Side-chain replacements in an antibody Fv directed at a sigma factor domain

The target was a bacterial protein containing an RNA polymerase sigma factor 70 region 4 type 2 domain. Its site was a largely helical surface with both aromatic and basic side chains.

Target sequence: MSAVIASEAARARMMMEQLPEKQRLAIAFRIDEGMSFREVGEMIGSSESAARVNYFHGIRRLRDLME

Starting Fv: VH: QVQLKESGPGLVAPSQSLSITCTVSGFPRPIYFDSWIRQPPGKGLEWLGVIISDGFTSYNSAFLSRLSISKDNSKSQVFLKMNSLQTDDTAIYYCVRDEGADDNVWGAGTTVTVSS VL: DVLMTQTPLSLPVSLGDQASISCRSSQSLLDSDGDNYLEWYLQKPGQSPQLLIYKGSNRRSGVPDRFSGSGSGTDFTLKINRVEAEDLGLYYCFQTLDIPYTFGGGTKLEIK

Folding the sequences together gives this model.
Amino acid sequence: MSAVIASEAARARMMMEQLPEKQRLAIAFRIDEGMSFREVGEMIGSSESAARVNYFHGIRRLRDLME
Amino acid sequence: QVQLKESGPGLVAPSQSLSITCTVSGFPRPIYFDSWIRQPPGKGLEWLGVIISDGFTSYNSAFLSRLSISKDNSKSQVFLKMNSLQTDDTAIYYCVRDEGADDNVWGAGTTVTVSS
Amino acid sequence: DVLMTQTPLSLPVSLGDQASISCRSSQSLLDSDGDNYLEWYLQKPGQSPQLLIYKGSNRRSGVPDRFSGSGSGTDFTLKINRVEAEDLGLYYCFQTLDIPYTFGGGTKLEIK
Repeated sequence: MSAVIASEAARARMMMEQLPEKQRLAIAFRIDEGMSFREVGEMIGSSESAARVNYFHGIRRLRDLME
Repeated sequence: QVQLKESGPGLVAPSQSLSITCTVSGFPRPIYFDSWIRQPPGKGLEWLGVIISDGFTSYNSAFLSRLSISKDNSKSQVFLKMNSLQTDDTAIYYCVRDEGADDNVWGAGTTVTVSS
Repeated sequence: DVLMTQTPLSLPVSLGDQASISCRSSQSLLDSDGDNYLEWYLQKPGQSPQLLIYKGSNRRSGVPDRFSGSGSGTDFTLKINRVEAEDLGLYYCFQTLDIPYTFGGGTKLEIK
């Protein structure tokens, strides 16, 4: 595994802590737990549509923080 | 730094399927969004859907039943497939890569005409 | 879906004039992160759209400072302080708060 790839993954995990809670949780439930967006919505107290928005906003914000 | 080029069929008959390939050159950032956007004559711009660098997709619900977006990372290609074309699907189709808040790149677009 | 209403549809100007284009959304584009998820694009004749303003008010690198974006929530304005010939074309606002992402209807900036 490239040291650059491992470094970026470690940095991404650090930046996750800076996200708003619902965005961070949406990413974690989707990626770490493999949940559908409906299930993510149930876990964070939102609709499936809002869960999708939180996931996308979270990923976009994570990208911006890693810049 | 990245460049995008769409390749499509030009002319398609009604009720048939559309396939467009977006070829991306340049070095990708770790997190990016690839969208498809179309511009019908006289109607402005219409967002169709997105594929995230991790492979998950989201679609405009108006097209959900007949649209799919996929990619092949080994070839640096993103694909649009749309079924059941009608004449009002005539448009310029663009692929767009978003690698940051001020870092998006549009392809030049490919014109698709749906006519019998 | 978030409806984006753009006015005017056509904006005739003389070179050197100030131009102002309005964009209104059917719901707030201001998110809990404090950012407005609103972009402005210019499409010159025969070209793809190009990003001018992101997050409501930030100029893309390389965009002249005669372009400014303002507003928050549901009401946004693009201003061009001294219109030049290369500024002519179609302007679009675009929201990326909620899926499907949606564009305004466009404003054609053209010579009187």

Nothing was measured in the laboratory: structures and outcomes alike were computed. Binder residues are prefixed HC (heavy chain) or LC (light chain), and unprefixed residues belong to the target. Numbering is sequential along each chain, not by an antibody scheme. Each round modified the template, meaning the best design so far.

Round 1. HC R29S and HC F33W altered two CDR-H1 residues: the arginine had grazed E67, and the phenylalanine had rested against I59, R60 and R63. The predicted effect was weaker binding, so the starting design remained the template. The variant could not be placed reliably. Tryptophan may have been too bulky, although its effect was not isolated.

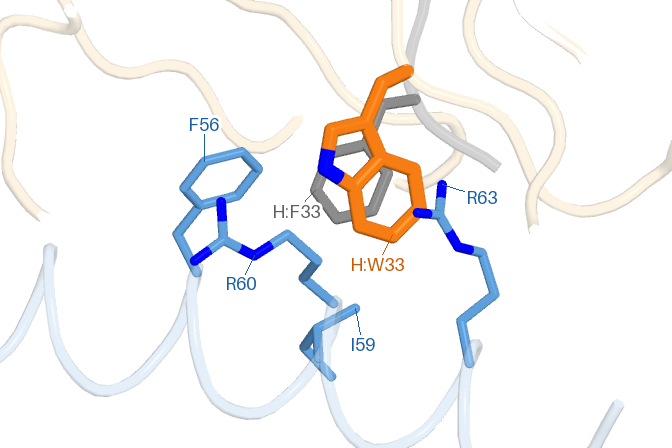
HC F33W beside target F56, I59, R60 and R63, with the old side chain gray, the new one orange and target residues blue. Here and below, any dashes link polar atoms that lie close in one sampled model; only those that persist from model to model count as bonds in the text.

Round 2. HC R29Y and HC F33Y revisited those positions, together with LC Y37F, whose tyrosine had lightly touched H57 and R60. With these in place, the target was predicted to be engaged far worse than by the template. No dependable pose emerged, leaving the loss unexplained.

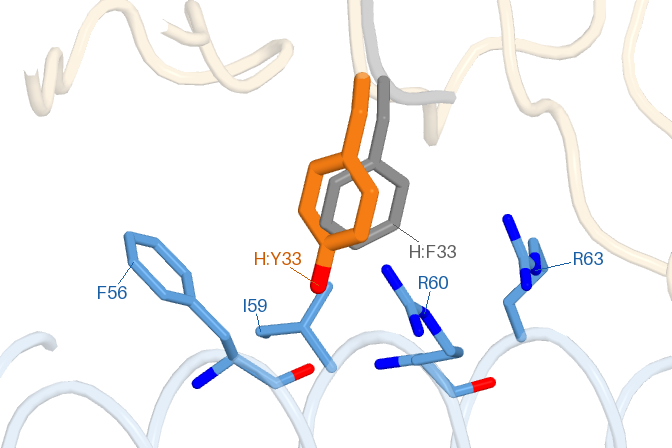
HC F33Y with target F56, I59, R60 and R63.

Round 3. HC R29L, near E67, accompanied HC D98I in CDR-H3, where the aspartate had formed a salt bridge and a backbone hydrogen bond with R63. For the modelled complex, this was a strongly affinity-reducing change. The pose was uncertain, but depriving R63 of its acidic partner was a plausible cause.

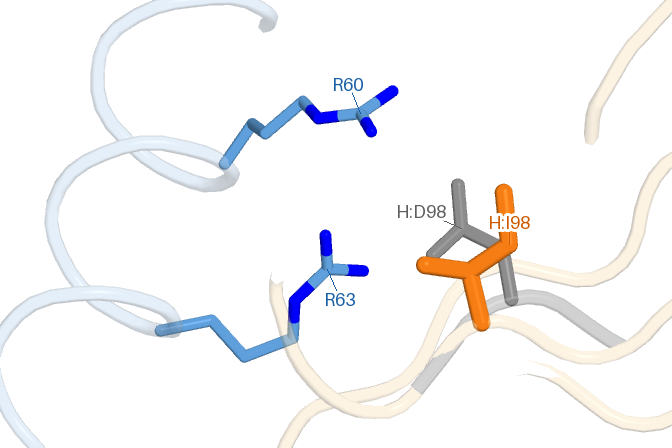
HC D98I with target R60 and R63.

Round 4. HC I31A and HC F33L shrank two side chains that had lain against R63, the latter also against I59 and R60. The variant's predicted affinity sank below the template's. Its contacts could not be assigned with confidence; the smaller residues may have covered this helix less completely.

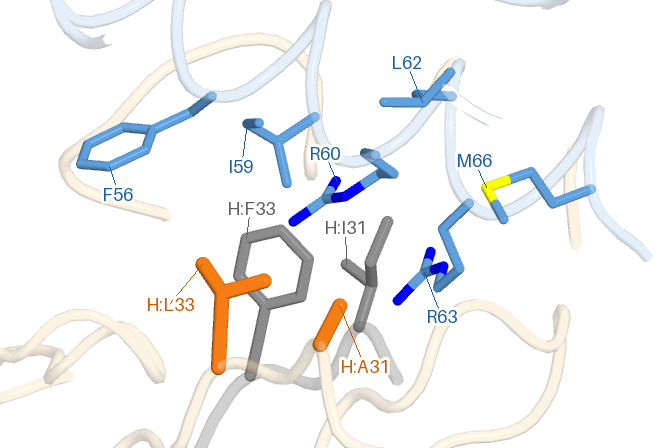
HC F33L and HC I31A with target F56, I59, R60, L62, R63 and M66.

Round 5. HC F33Y was combined with HC E99R, at a glutamate that had brushed R63 and E67, and LC L97T, at a leucine that had met H57 through packing and a backbone hydrogen bond. Afterwards, the binder was expected to hold the target about as tightly as the template, which was retained. HC Y33 lay against F56 and R60, while HC R99 and LC T97 only grazed R63 and V53, respectively. Tyrosine therefore seemed tolerable here, perhaps because it preserved the six-membered ring.

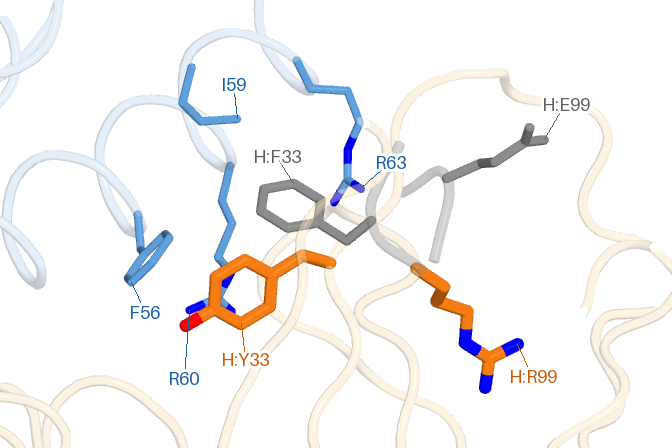
HC F33Y and HC E99R with target F56, I59, R60 and R63.

Round 6. HC Y32A removed a ring with no persistent target contact, and LC D33Q neutralized a CDR-L1 aspartate that had paired with R61. The computed effect was stronger binding, and both replacements entered the template. HC A32 still made no steady contact, and LC Q33 merely skimmed Q18, R61 and L65. Elsewhere, HC F56 left R30 for target F37, R52 and F56. The local contacts did not explain the gain, which may have reflected this repacking.

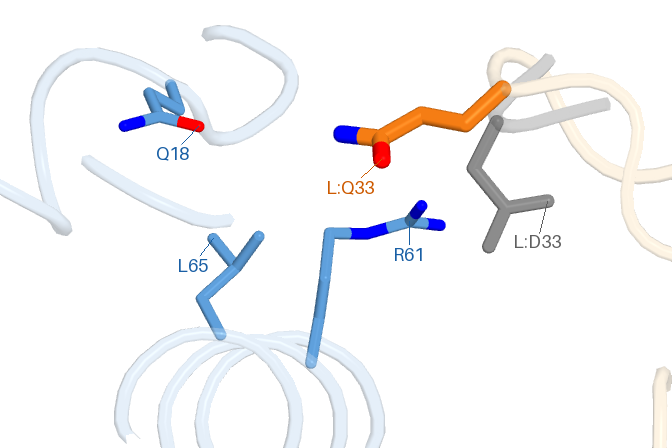
LC D33Q with target Q18, R61 and L65.

Round 7. HC F33L replaced the ring now contacting F56, I59, R60 and R63, and LC S32M lengthened a serine that had just reached P20. With both in place, modelled engagement was far poorer than the template's. No reliable pose was obtained, but this second loss involving leucine suggested that a branched aliphatic group could not substitute for the flat ring.

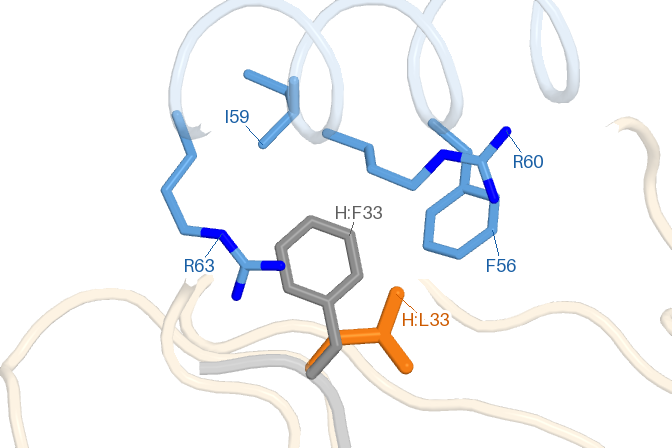
HC F33L with target F56, I59, R60 and R63.

Round 8. HC F56Y added a hydroxyl to the CDR-H2 ring lying among target F37, R52, Y55 and F56. LC Y101P removed a CDR-L3 tyrosine that had touched F56 and hydrogen-bonded to H57 and R60. The pair was predicted to be sharply affinity-reducing. HC Y56 kept only F37 and Y55, LC P101 made no lasting contact, and HC I52 also lost target F56. Uncovering that target ring probably contributed, and proline may have distorted the loop.

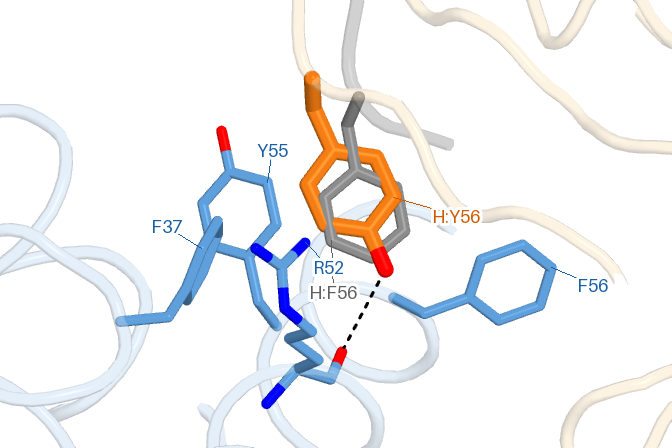
HC F56Y with target F37, R52, Y55 and F56.

Round 9. HC A32L, at a position without steady contact, was joined by HC T57W and LC T96Q, whose threonines had made backbone hydrogen bonds to R52 and R60, respectively. Computed affinity fell far below the template's. The complex was not confidently modelled; all three side chains had grown, so crowding was possible.

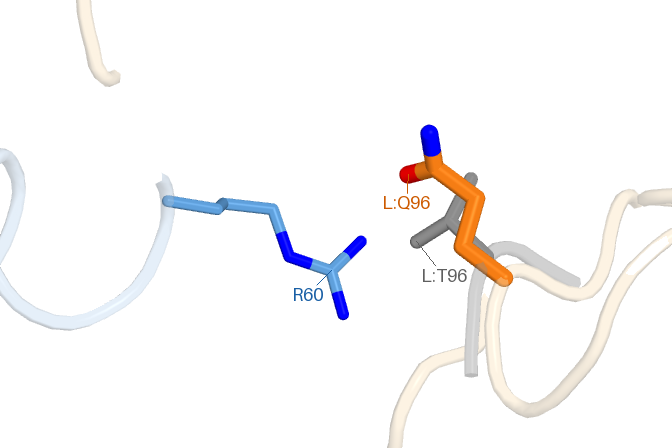
LC T96Q with target R60.

Round 10. HC E99L and HC G100S changed CDR-H3 residues at the fringe of R63 and E67, while LC Y101F removed the hydroxyl from the tyrosine contacting F56, H57 and R60. The binder was then predicted to hold on more tightly, and all three were carried forward. LC F101 stayed against F56 without the hydrogen bonds, and HC L99 remained peripheral. R60 gained a backbone hydrogen bond with HC S100 and a salt bridge with HC D98, while HC A101 formed a backbone hydrogen bond with D64. This rearranged polar network may have outweighed the lost bonds.

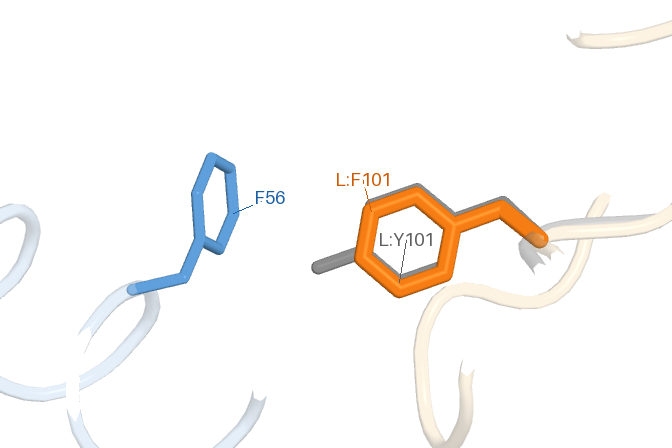
LC Y101F with target F56.

Round 11. HC F33W enlarged the ring set against F56, I59, R60 and R63, and LC Y37T removed one resting on H57. The expected effect was much weaker binding. No trustworthy pose resulted, but the loss was again consistent with tryptophan fitting poorly.

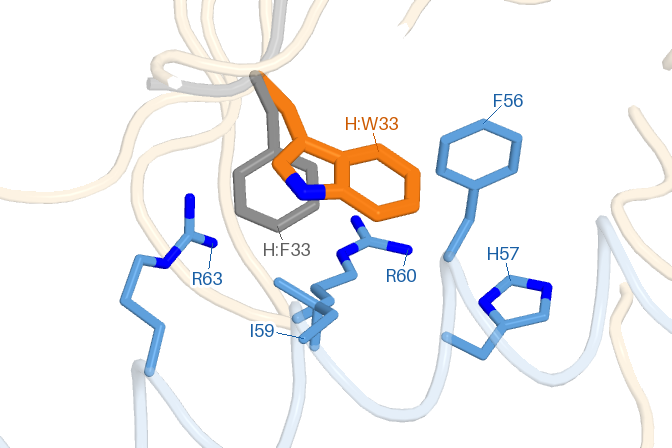
HC F33W with target F56, H57, I59, R60 and R63.

Round 12. HC R29H replaced an arginine that now paired with E67 but lay near the like-charged R63. LC Y37E and LC T96S changed residues that met H57 by packing and by a backbone hydrogen bond, respectively. The target was predicted to be engaged about as well as by the template, which stayed unchanged. HC H29 and LC E37 lacked steady contacts, whereas LC S96 kept its bond. The lost interactions were perhaps dispensable, or offset by new packing of HC I52 against I59 and LC Q33 against R61.

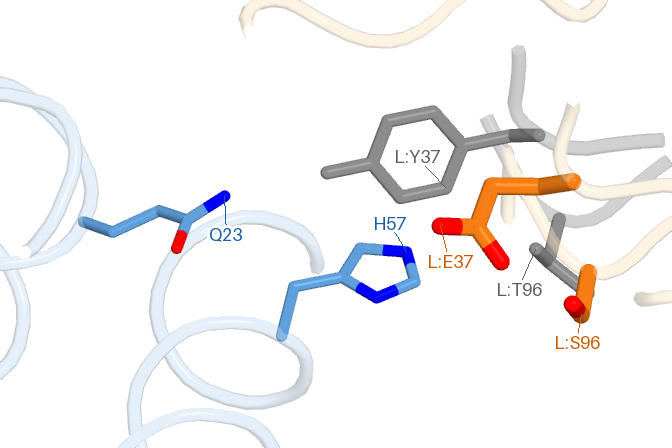
LC Y37E and LC T96S with target Q23 and H57.

Round 13. HC S100G and LC T96S altered residues with backbone hydrogen bonds to R60 and H57, respectively, and LC Q33N shortened a side chain lying against P20. In the model, the change was affinity-neutral, and it was not kept. Both light-chain contacts survived, while HC G100 lost its bond and only brushed R63 and D64. HC S100 thus seemed unlikely to account alone for the gain in round 10.

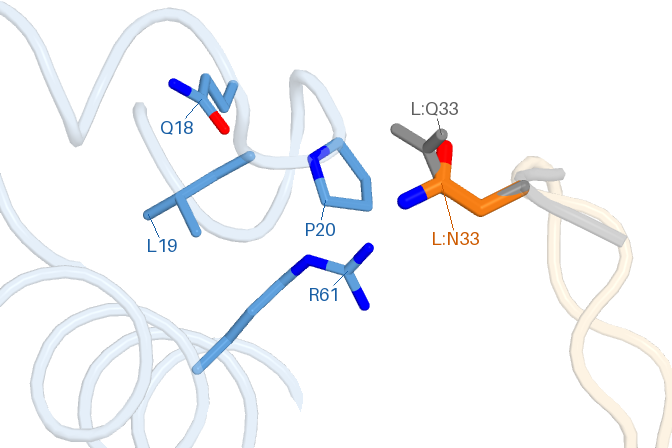
LC Q33N with target Q18, L19, P20 and R61.

Round 14. HC F33D replaced the ring spanning F56, I59, R60 and R63, HC S100D the serine bonded to R60, and LC Q33W the glutamine beside P20. Predicted affinity dropped far below the template's. HC D33 formed a salt bridge with R63, HC D100 approached the like-charged D64, and LC W33 covered Q18, P20 and R61. Lost ring packing and charge repulsion probably outweighed the added contacts.

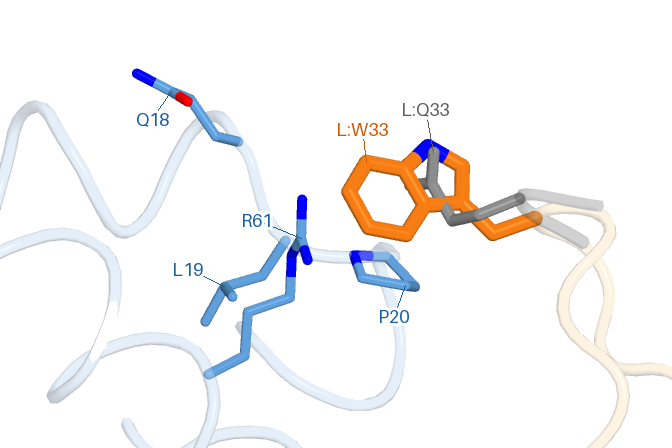
LC Q33W with target Q18, L19, P20 and R61.

Round 15. LC L97R and LC I99F changed two CDR-L3 residues at V53, which the leucine had grazed and the isoleucine had packed against. Afterwards, the modelled binder held the target more tightly than the template, and both were adopted. LC R97 only skimmed V53 and H57, whereas LC F99 spread across R52, V53 and F56. The broader aromatic contact was a plausible cause, although neither replacement was tested alone.

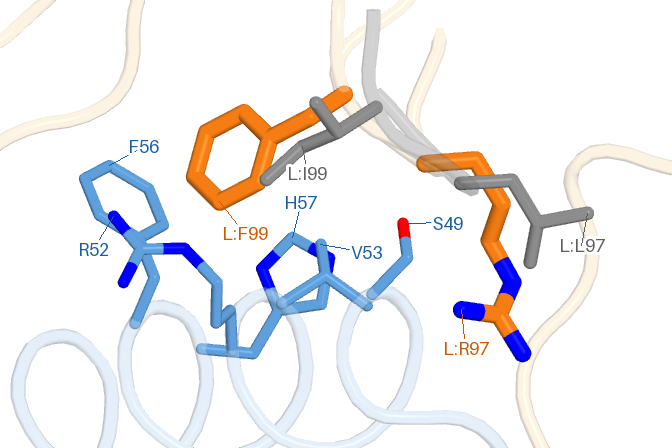
LC I99F and LC L97R with target S49, R52, V53, F56 and H57.

The round 15 variant was the best overall, with predicted binding far better than at the start. It carried HC Y32A, HC E99L, HC G100S, LC D33Q, LC L97R, LC I99F and LC Y101F.

Final Fv: VH: QVQLKESGPGLVAPSQSLSITCTVSGFPRPIAFDSWIRQPPGKGLEWLGVIISDGFTSYNSAFLSRLSISKDNSKSQVFLKMNSLQTDDTAIYYCVRDLSADDNVWGAGTTVTVSS VL: DVLMTQTPLSLPVSLGDQASISCRSSQSLLDSQGDNYLEWYLQKPGQSPQLLIYKGSNRRSGVPDRFSGSGSGTDFTLKINRVEAEDLGLYYCFQTRDFPFTFGGGTKLEIK

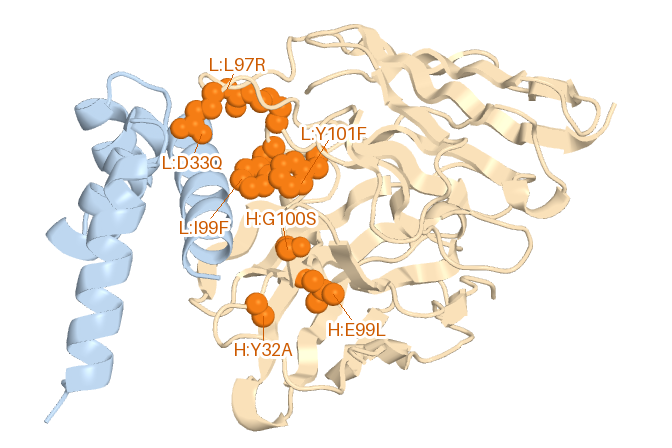
The final complex, with the target pale blue, the binder pale orange and side chains differing from the start as orange spheres.

Because replacements were always combined, preferences at single positions remained inferences. The predictions favored surrounding target F56 with phenyl rings from HC F33, HC F56, LC F99 and LC F101, supported by aliphatic HC V50 and HC I52. They also favored acidic partners for the target's arginines: HC D98 for R60 and R63, and LC D31 and LC D35 for R61, beside a neutral amide at LC 33. Small residues suited the backbone contacts at HC 57, HC 100 and LC 96, while HC 29 and LC 37 tolerated some change. Designs were disfavored when they carried tryptophan, leucine or aspartate at HC 33, lost the acid at HC 98, had proline at LC 101, enlarged HC 57 and LC 96, or placed a negative charge beside D64.